# A helical minibinder against a Rhodococcus HNH endonuclease motif protein

The target, an HNH endonuclease signature motif containing protein from Rhodococcus, possibly a single domain of it: MTRISTVEDRFFDKLSESSTGCWRWIARRDRDGYGQFRVNRRTVVAHRWAYEFLVGEIPEGLVLDHLCRERSCVNPFHLDPVTVAENVRRAQRPDLLTHCANRHPWTPESLYLPPRGGRVCRLCNRRRRGRQAAPS

The starting design, an 86-residue minibinder: MRGRRISKRAFRELLERLLRKYSGDDPDDRDRAAYLRAALRAVERYEGDGFDDFREVRFLLLNVPAPVSSRTFIDMLREIFRELRR

The site is a largely hydrophobic surface formed by the target's Phe12, Trp23, Phe53, Leu54, Val55 and Phe77. Its acidic Glu8, Asp9, Asp13 and Glu17 lie along the edge, and its loop from Tyr112 to Pro115 runs alongside. The binder's helix 3 meets that loop and the patch around Leu54, while helix 4 covers Phe12, Trp23 and the acidic edge.

All structures and outcomes here are computed, so they are plausible but untested by experiment. Each design mutates the baseline, the best binder so far.

## Helix 3 and the ends of the interface

We begin with leucine 62 to alanine and asparagine 63 to arginine. Predicted affinity decreases sharply, and no reliable binding pose emerges. Leu62 had rested against the target's Leu54, Val55, Phe77 and Leu113, while Asn63 touched its Tyr112 and hydrogen bonded to its Leu113 backbone. Either the lost bulk or the altered polar group could be responsible.

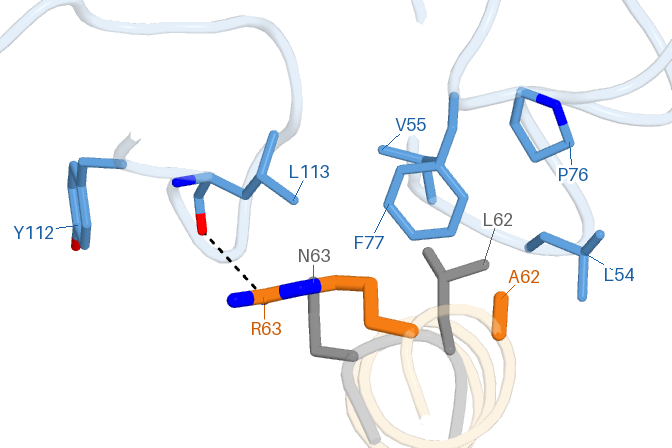
Leucine 62 to alanine and asparagine 63 to arginine near the target's Leu54, Phe77 and Leu113, with old side chains gray, new ones orange and target residues blue. Throughout, dashed lines are the polar contacts of just the one model drawn; the text follows the consensus of the predictions, so the two can differ.

Leucine 62 to phenylalanine, with arginine 85 to aspartate, comes out ahead in the prediction and becomes the baseline. The ring keeps leucine's partners and also reaches the target's Trp23 and Pro76. The binder's Pro65 and Pro67 pick up the target's Arg122 and Glu109, respectively. At the end of helix 4, Asp85 gives up a contact with the target's Thr6 and turns a salt bridge with Glu8 into a like-charge encounter. Fuller hydrophobic packing is the likelier source of the gain, but the mutations are not separated.

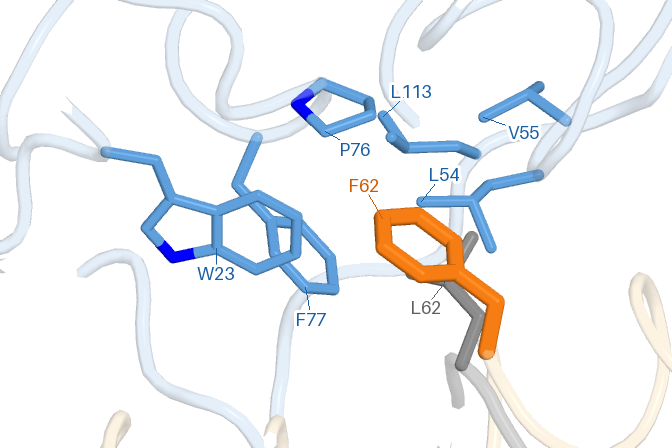
Leucine 62 to phenylalanine among the target's Trp23, Leu54, Val55, Pro76, Phe77 and Leu113.

In the loop after helix 3, alanine 66 to isoleucine is computed to be unfavorable. Alanine only grazes the target's Pro108 and Glu109, and isoleucine makes no lasting contact, so the extra hydrophobic bulk apparently finds nothing to bury against.

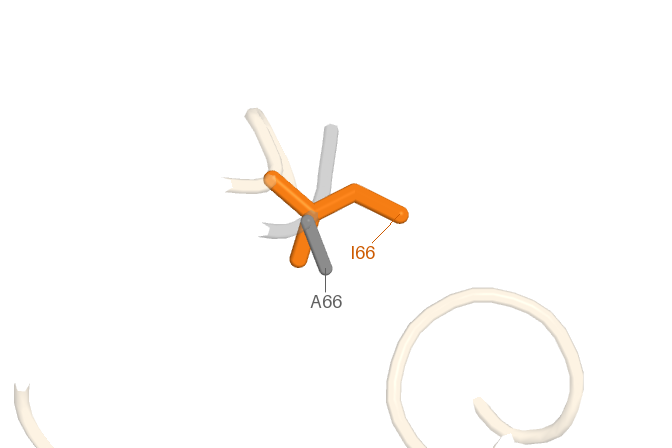
Alanine 66 to isoleucine, with no target residue near enough to be drawn.

## The central hydrophobic surface

On helix 4, isoleucine 74 to histidine with leucine 77 to isoleucine falls far behind in the prediction. The binder has no convincing placement. Ile74 had lain against the target's Phe12, Glu17 and Trp23, and the binder's Leu77 against Phe12. A polar ring may suit this aromatic surface poorly, and a beta-branched residue may fit the helix less well.

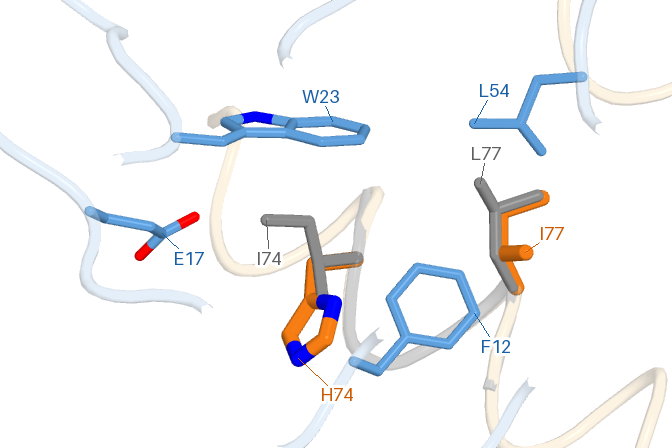
Isoleucine 74 to histidine and leucine 77 to isoleucine, laid onto the earlier pose near the target's Phe12 and Trp23.

Leucine 77 to arginine, alone, is computed to be strongly unfavorable. It too leaves the pose unsettled. A long, charged side chain is probably a poor substitute for leucine's nonpolar contact with the target's Phe12.

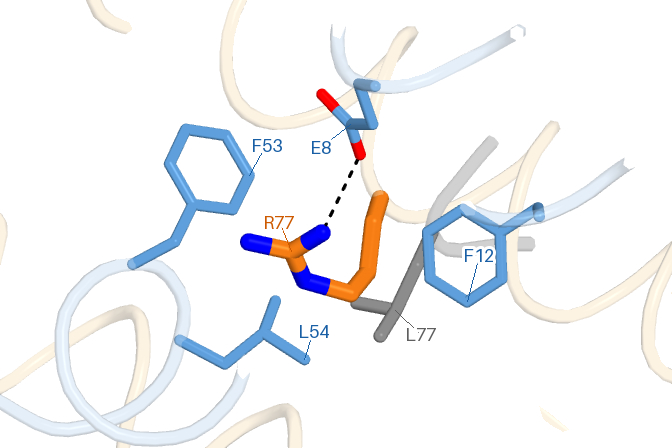
Leucine 77 to arginine near the target's Glu8, Phe12, Phe53 and Leu54.

With phenylalanine 62 to leucine and isoleucine 74 to valine, predicted affinity decreases steeply. No dependable pose remains. Both mutations shrink side chains that touch the target's Trp23. The starting design docked with Leu62, which casts suspicion on Val74 or the combination.

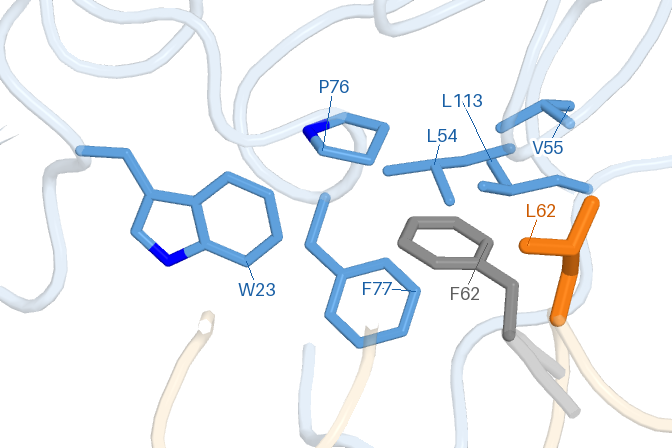
Phenylalanine 62 to leucine beside the target's Trp23, Leu54, Pro76 and Phe77.

## Helix 3, the connecting loop and their neighbors

Asparagine 63 to isoleucine comes out far behind in the prediction, without a credible pose. In this baseline, Asn63 touches the target's Tyr112, hydrogen bonds to the Leu113 backbone and uses its own backbone to bond to Arg122. Isoleucine has no polar side-chain group, so losing the bond to Leu113 is a reasonable explanation.

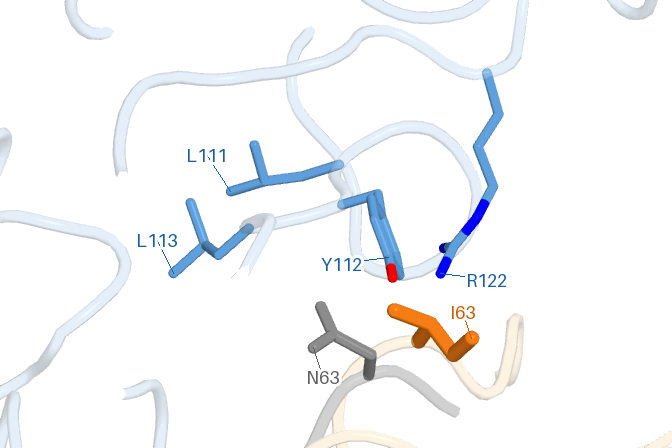
Asparagine 63 to isoleucine, laid onto the earlier pose beside the target's Tyr112, Leu113 and Arg122.

For phenylalanine 62 to tryptophan, the predicted decrease in affinity is large. The indole keeps most of phenylalanine's partners but misses the target's Trp23. The binder's Phe59 also loses the target's Val55 and Pro114, and its Ile74 loses Glu17. The larger ring seems to pry neighboring residues off the surface.

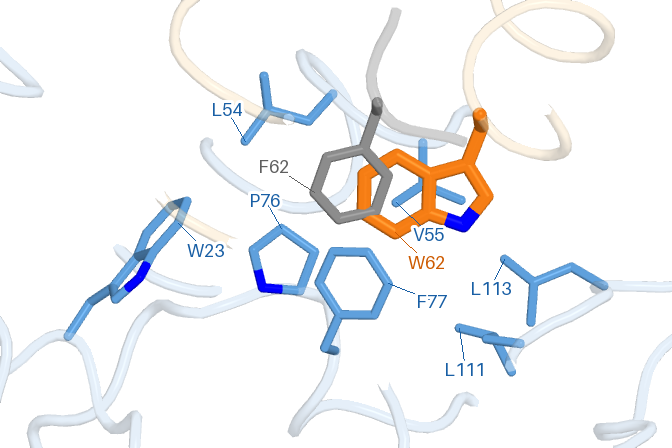
Phenylalanine 62 to tryptophan among the target's Trp23, Leu54, Val55, Phe77 and Leu113.

Proline 65 to isoleucine in the loop, with phenylalanine 73 to tyrosine on helix 4, is computed to be unfavorable. Ile65 keeps the target's Glu109 and Arg122 and adds Pro108, whereas Tyr73 keeps the target's Phe77 but loses Trp23. The binder's Asn63 drops its bond to Arg122, and its Pro67 leaves Glu109. A looser loop or an awkward hydroxyl could each account for this.

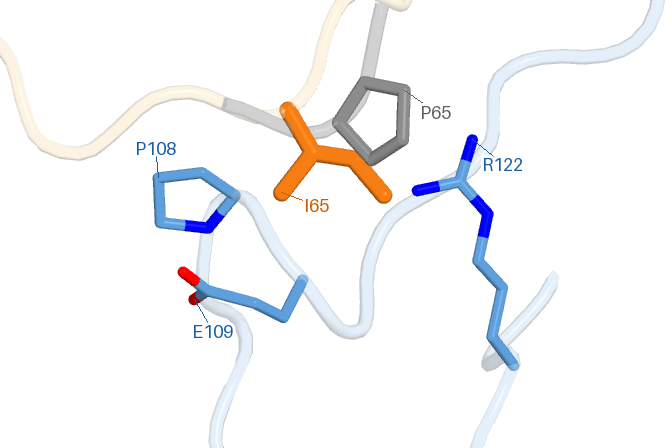
Proline 65 to isoleucine near the target's Pro108, Glu109 and Arg122.

Asparagine 63 to serine, paired with serine 70 to alanine, lowers predicted affinity greatly. The complex is left undefined. Ser63 may be too short to reach the target's Leu113 backbone, while Ala70 removes a hydroxyl from a helix 4 position that touched the target's Glu17.

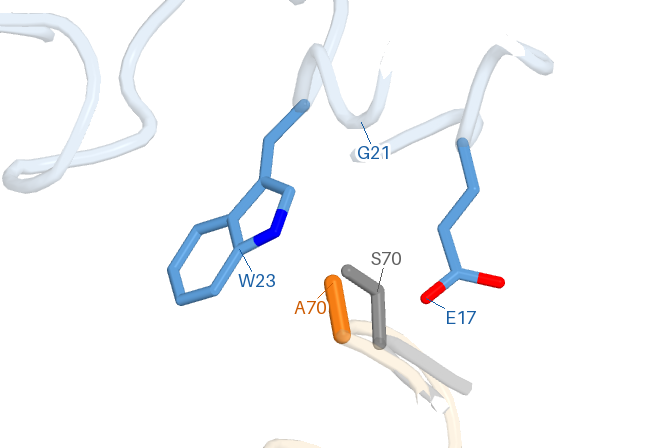
Serine 70 to alanine, laid onto the earlier pose near the target's Glu17, Gly21 and Trp23.

Asparagine 63 to aspartate is computed to be highly unfavorable, again with no trustworthy pose. The shape hardly changes, but aspartate is charged and lacks the amide's hydrogen bond donor. This suggests that Asn63 donates to the backbone carbonyl of the target's Leu113, which a carboxylate would repel.

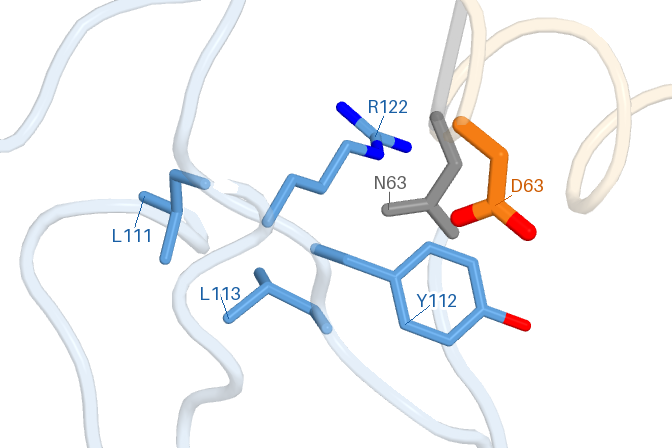
Asparagine 63 to aspartate, laid onto the earlier pose beside the target's Tyr112, Leu113 and Arg122.

Arginine 58 to asparagine on helix 3, with alanine 66 to serine, comes out behind in the prediction. Asn58 preserves the packing and backbone hydrogen bond with the target's Phe53 and adds Leu54. Ser66 skims the target's Pro108 and Glu109 as alanine did. Only the binder's Pro67 loses a contact, with Glu109, so the contacts explain little.

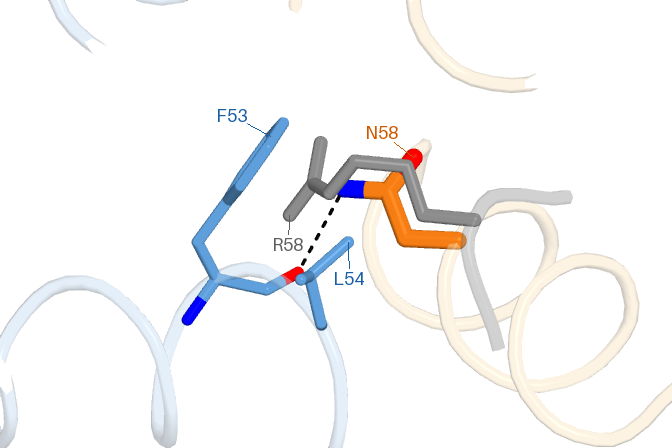
Arginine 58 to asparagine beside the target's Phe53 and Leu54.

Predicted affinity drops heavily with asparagine 63 to valine. The binder finds no consistent position. Like isoleucine, valine offers the target's Leu113 backbone no side-chain donor, and its branching is ill suited to a helix.

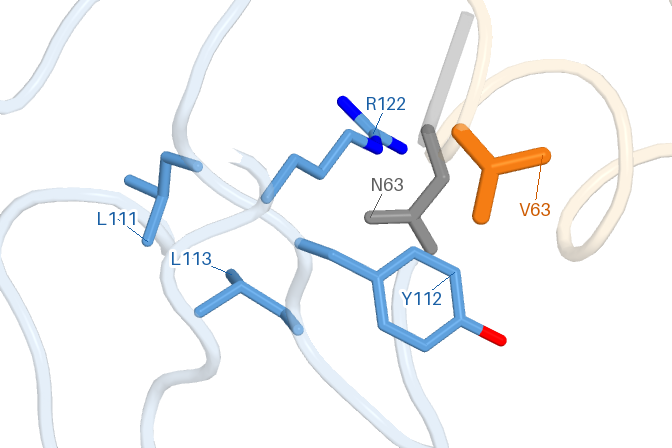
Asparagine 63 to valine, laid onto the earlier pose beside the target's Tyr112, Leu113 and Arg122.

Alanine 66 to tyrosine decreases predicted affinity. The ring merely brushes the target's Pro108 and loses alanine's faint contact with Glu109. As with isoleucine, added size appears to buy no useful packing.

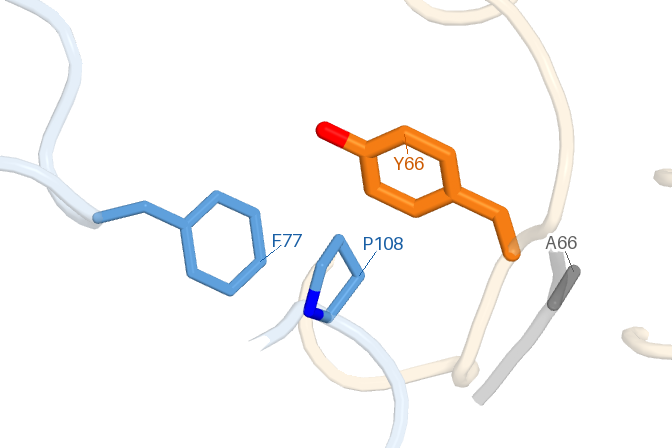
Alanine 66 to tyrosine near the target's Phe77 and Pro108.

## The faces of helices 3 and 4

Phenylalanine 73 to glutamine is computed to be favorable and is carried into the baseline. The ring had pressed on the target's Trp23 and Phe77, which glutamine only grazes. Meanwhile the binder's Ser70 now touches the target's Gly21 and hydrogen bonds to its backbone, and its Arg71 gains packing against Glu17, although Pro67 leaves Glu109. Perhaps a slimmer, flexible side chain lets this end of helix 4 settle closer, something tyrosine would not allow.

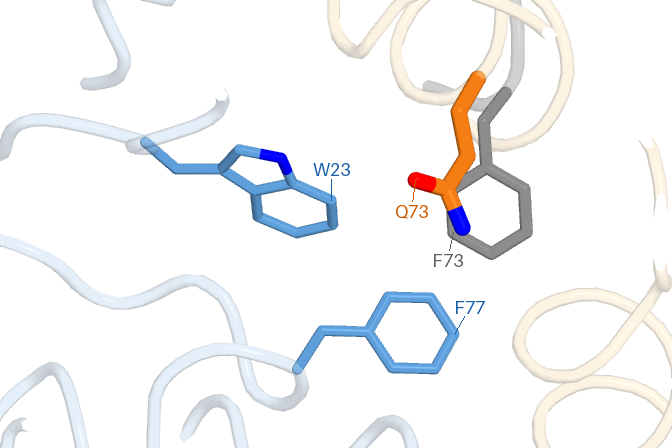
Phenylalanine 73 to glutamine beside the target's Trp23 and Phe77.

Phenylalanine 59 to serine with asparagine 63 to leucine ends up far behind in the prediction. Phe59 had spanned the target's Val55 and its loop from Tyr112 to Pro115, whereas Ser59 hydrogen bonds to the backbone of Leu54 and Val55. Leu63 trades the bond to the target's Leu113 for packing against it and Phe77. The new contacts apparently cannot replace the original grip on the loop.

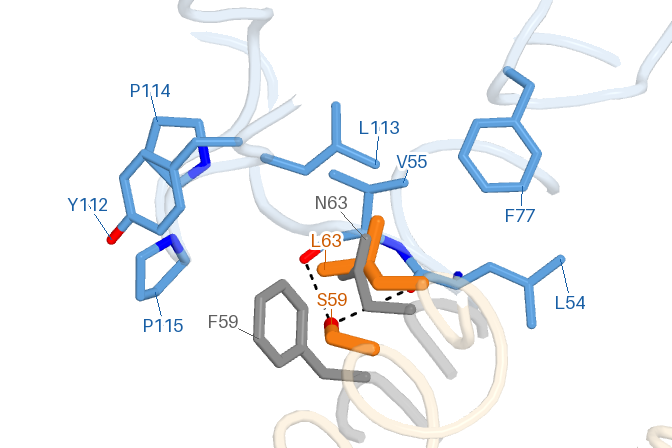
Phenylalanine 59 to serine and asparagine 63 to leucine near the target's Val55, Phe77 and Tyr112 to Pro115.

Arginine 78 to phenylalanine brings a large decrease in predicted affinity, and the pose becomes uncertain. On helix 4, Arg78 had formed salt bridges with the target's Asp9 and Asp13 while lying against Phe12. A ring might mimic the packing but cannot pair with the acids.

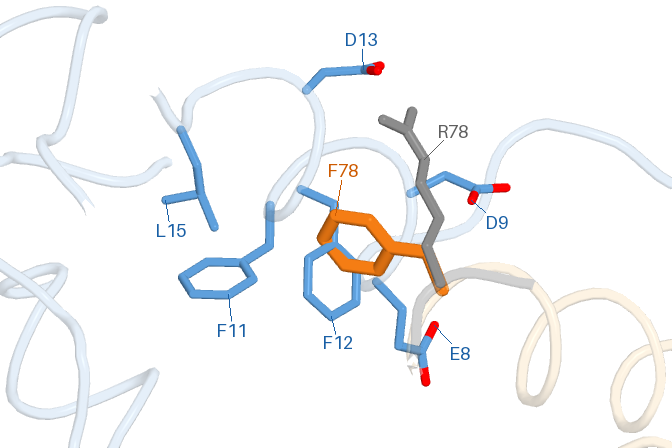
Arginine 78 to phenylalanine, laid onto the earlier pose near the target's Asp9, Phe12 and Asp13.

Arginine 58 to leucine with phenylalanine 59 to leucine is computed to be very unfavorable. Leu58 exchanges the target's Phe53, hydrogen bond included, for Leu54 and Phe77. Leu59 abandons most of the target's loop and only skims its Phe77 and Leu113. The binder seems to shift: its Arg55, Ile74 and Leu77 gain the target's Val55, Leu15 and Trp23, respectively, but its Phe62 loses Trp23 and Leu54, and its Ser70 loses the bond to Gly21.

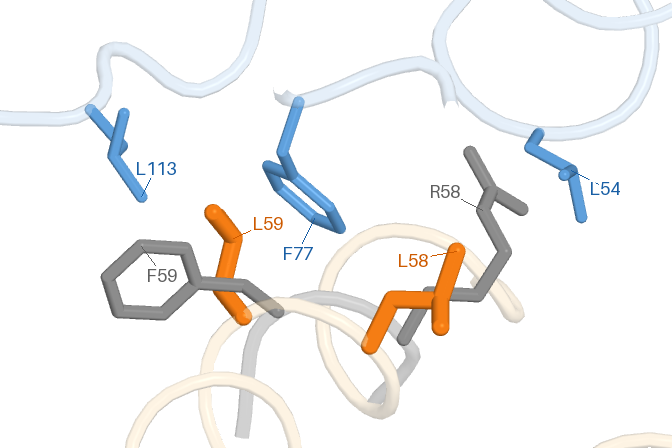
Arginine 58 to leucine and phenylalanine 59 to leucine near the target's Leu54, Phe77 and Leu113, with the old binder laid onto the new pose.

## What the target wants

The best design carries leucine 62 to phenylalanine, phenylalanine 73 to glutamine and arginine 85 to aspartate. It comes out ahead of the start in the prediction, with a confidently modelled interface.

Its sequence: MRGRRISKRAFRELLERLLRKYSGDDPDDRDRAAYLRAALRAVERYEGDGFDDFREVRFLLFNVPAPVSSRTQIDMLREIFRELDR

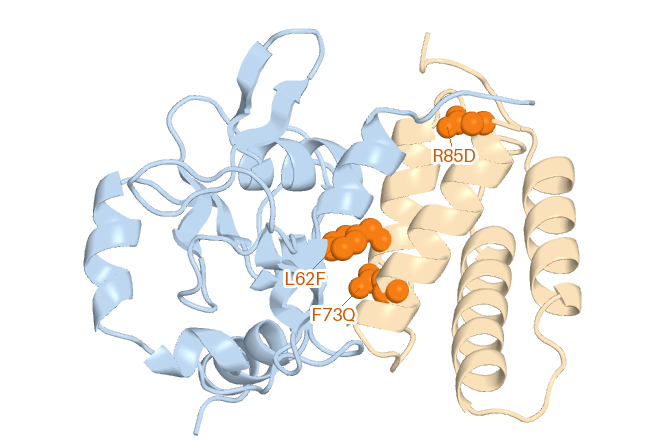
The whole final complex, with the target pale blue, the binder pale orange and side chains that differ from the start as orange spheres.

The predictions favor a closely fitted hydrophobic center. On the binder, that means Phe59 against the target's proline-containing loop, Phe62 reaching Trp23 and the Leu54 patch, and Ile74, Leu77 and the unmutated Phe81 around Phe12. Several of these were varied only in pairs, so their individual weights remain uncertain.

Around the center, they favor precise polar partners. The binder's Asn63 bonds to the target's Leu113 backbone, and every design replacing it falls far behind. Its Arg58 and Ser70 bond to the backbone at Phe53 and Gly21, and its Arg71, Arg78 and Arg82 meet the acidic edge. Glutamine is preferred to phenylalanine at binder position 73, while Asp85 has no demonstrated benefit of its own.

On the binder, the predictions argue against tryptophan at 62, arginine at 77, bulk at 66, and trading the amide at 63 or the charge at 78 for a hydrophobic side chain.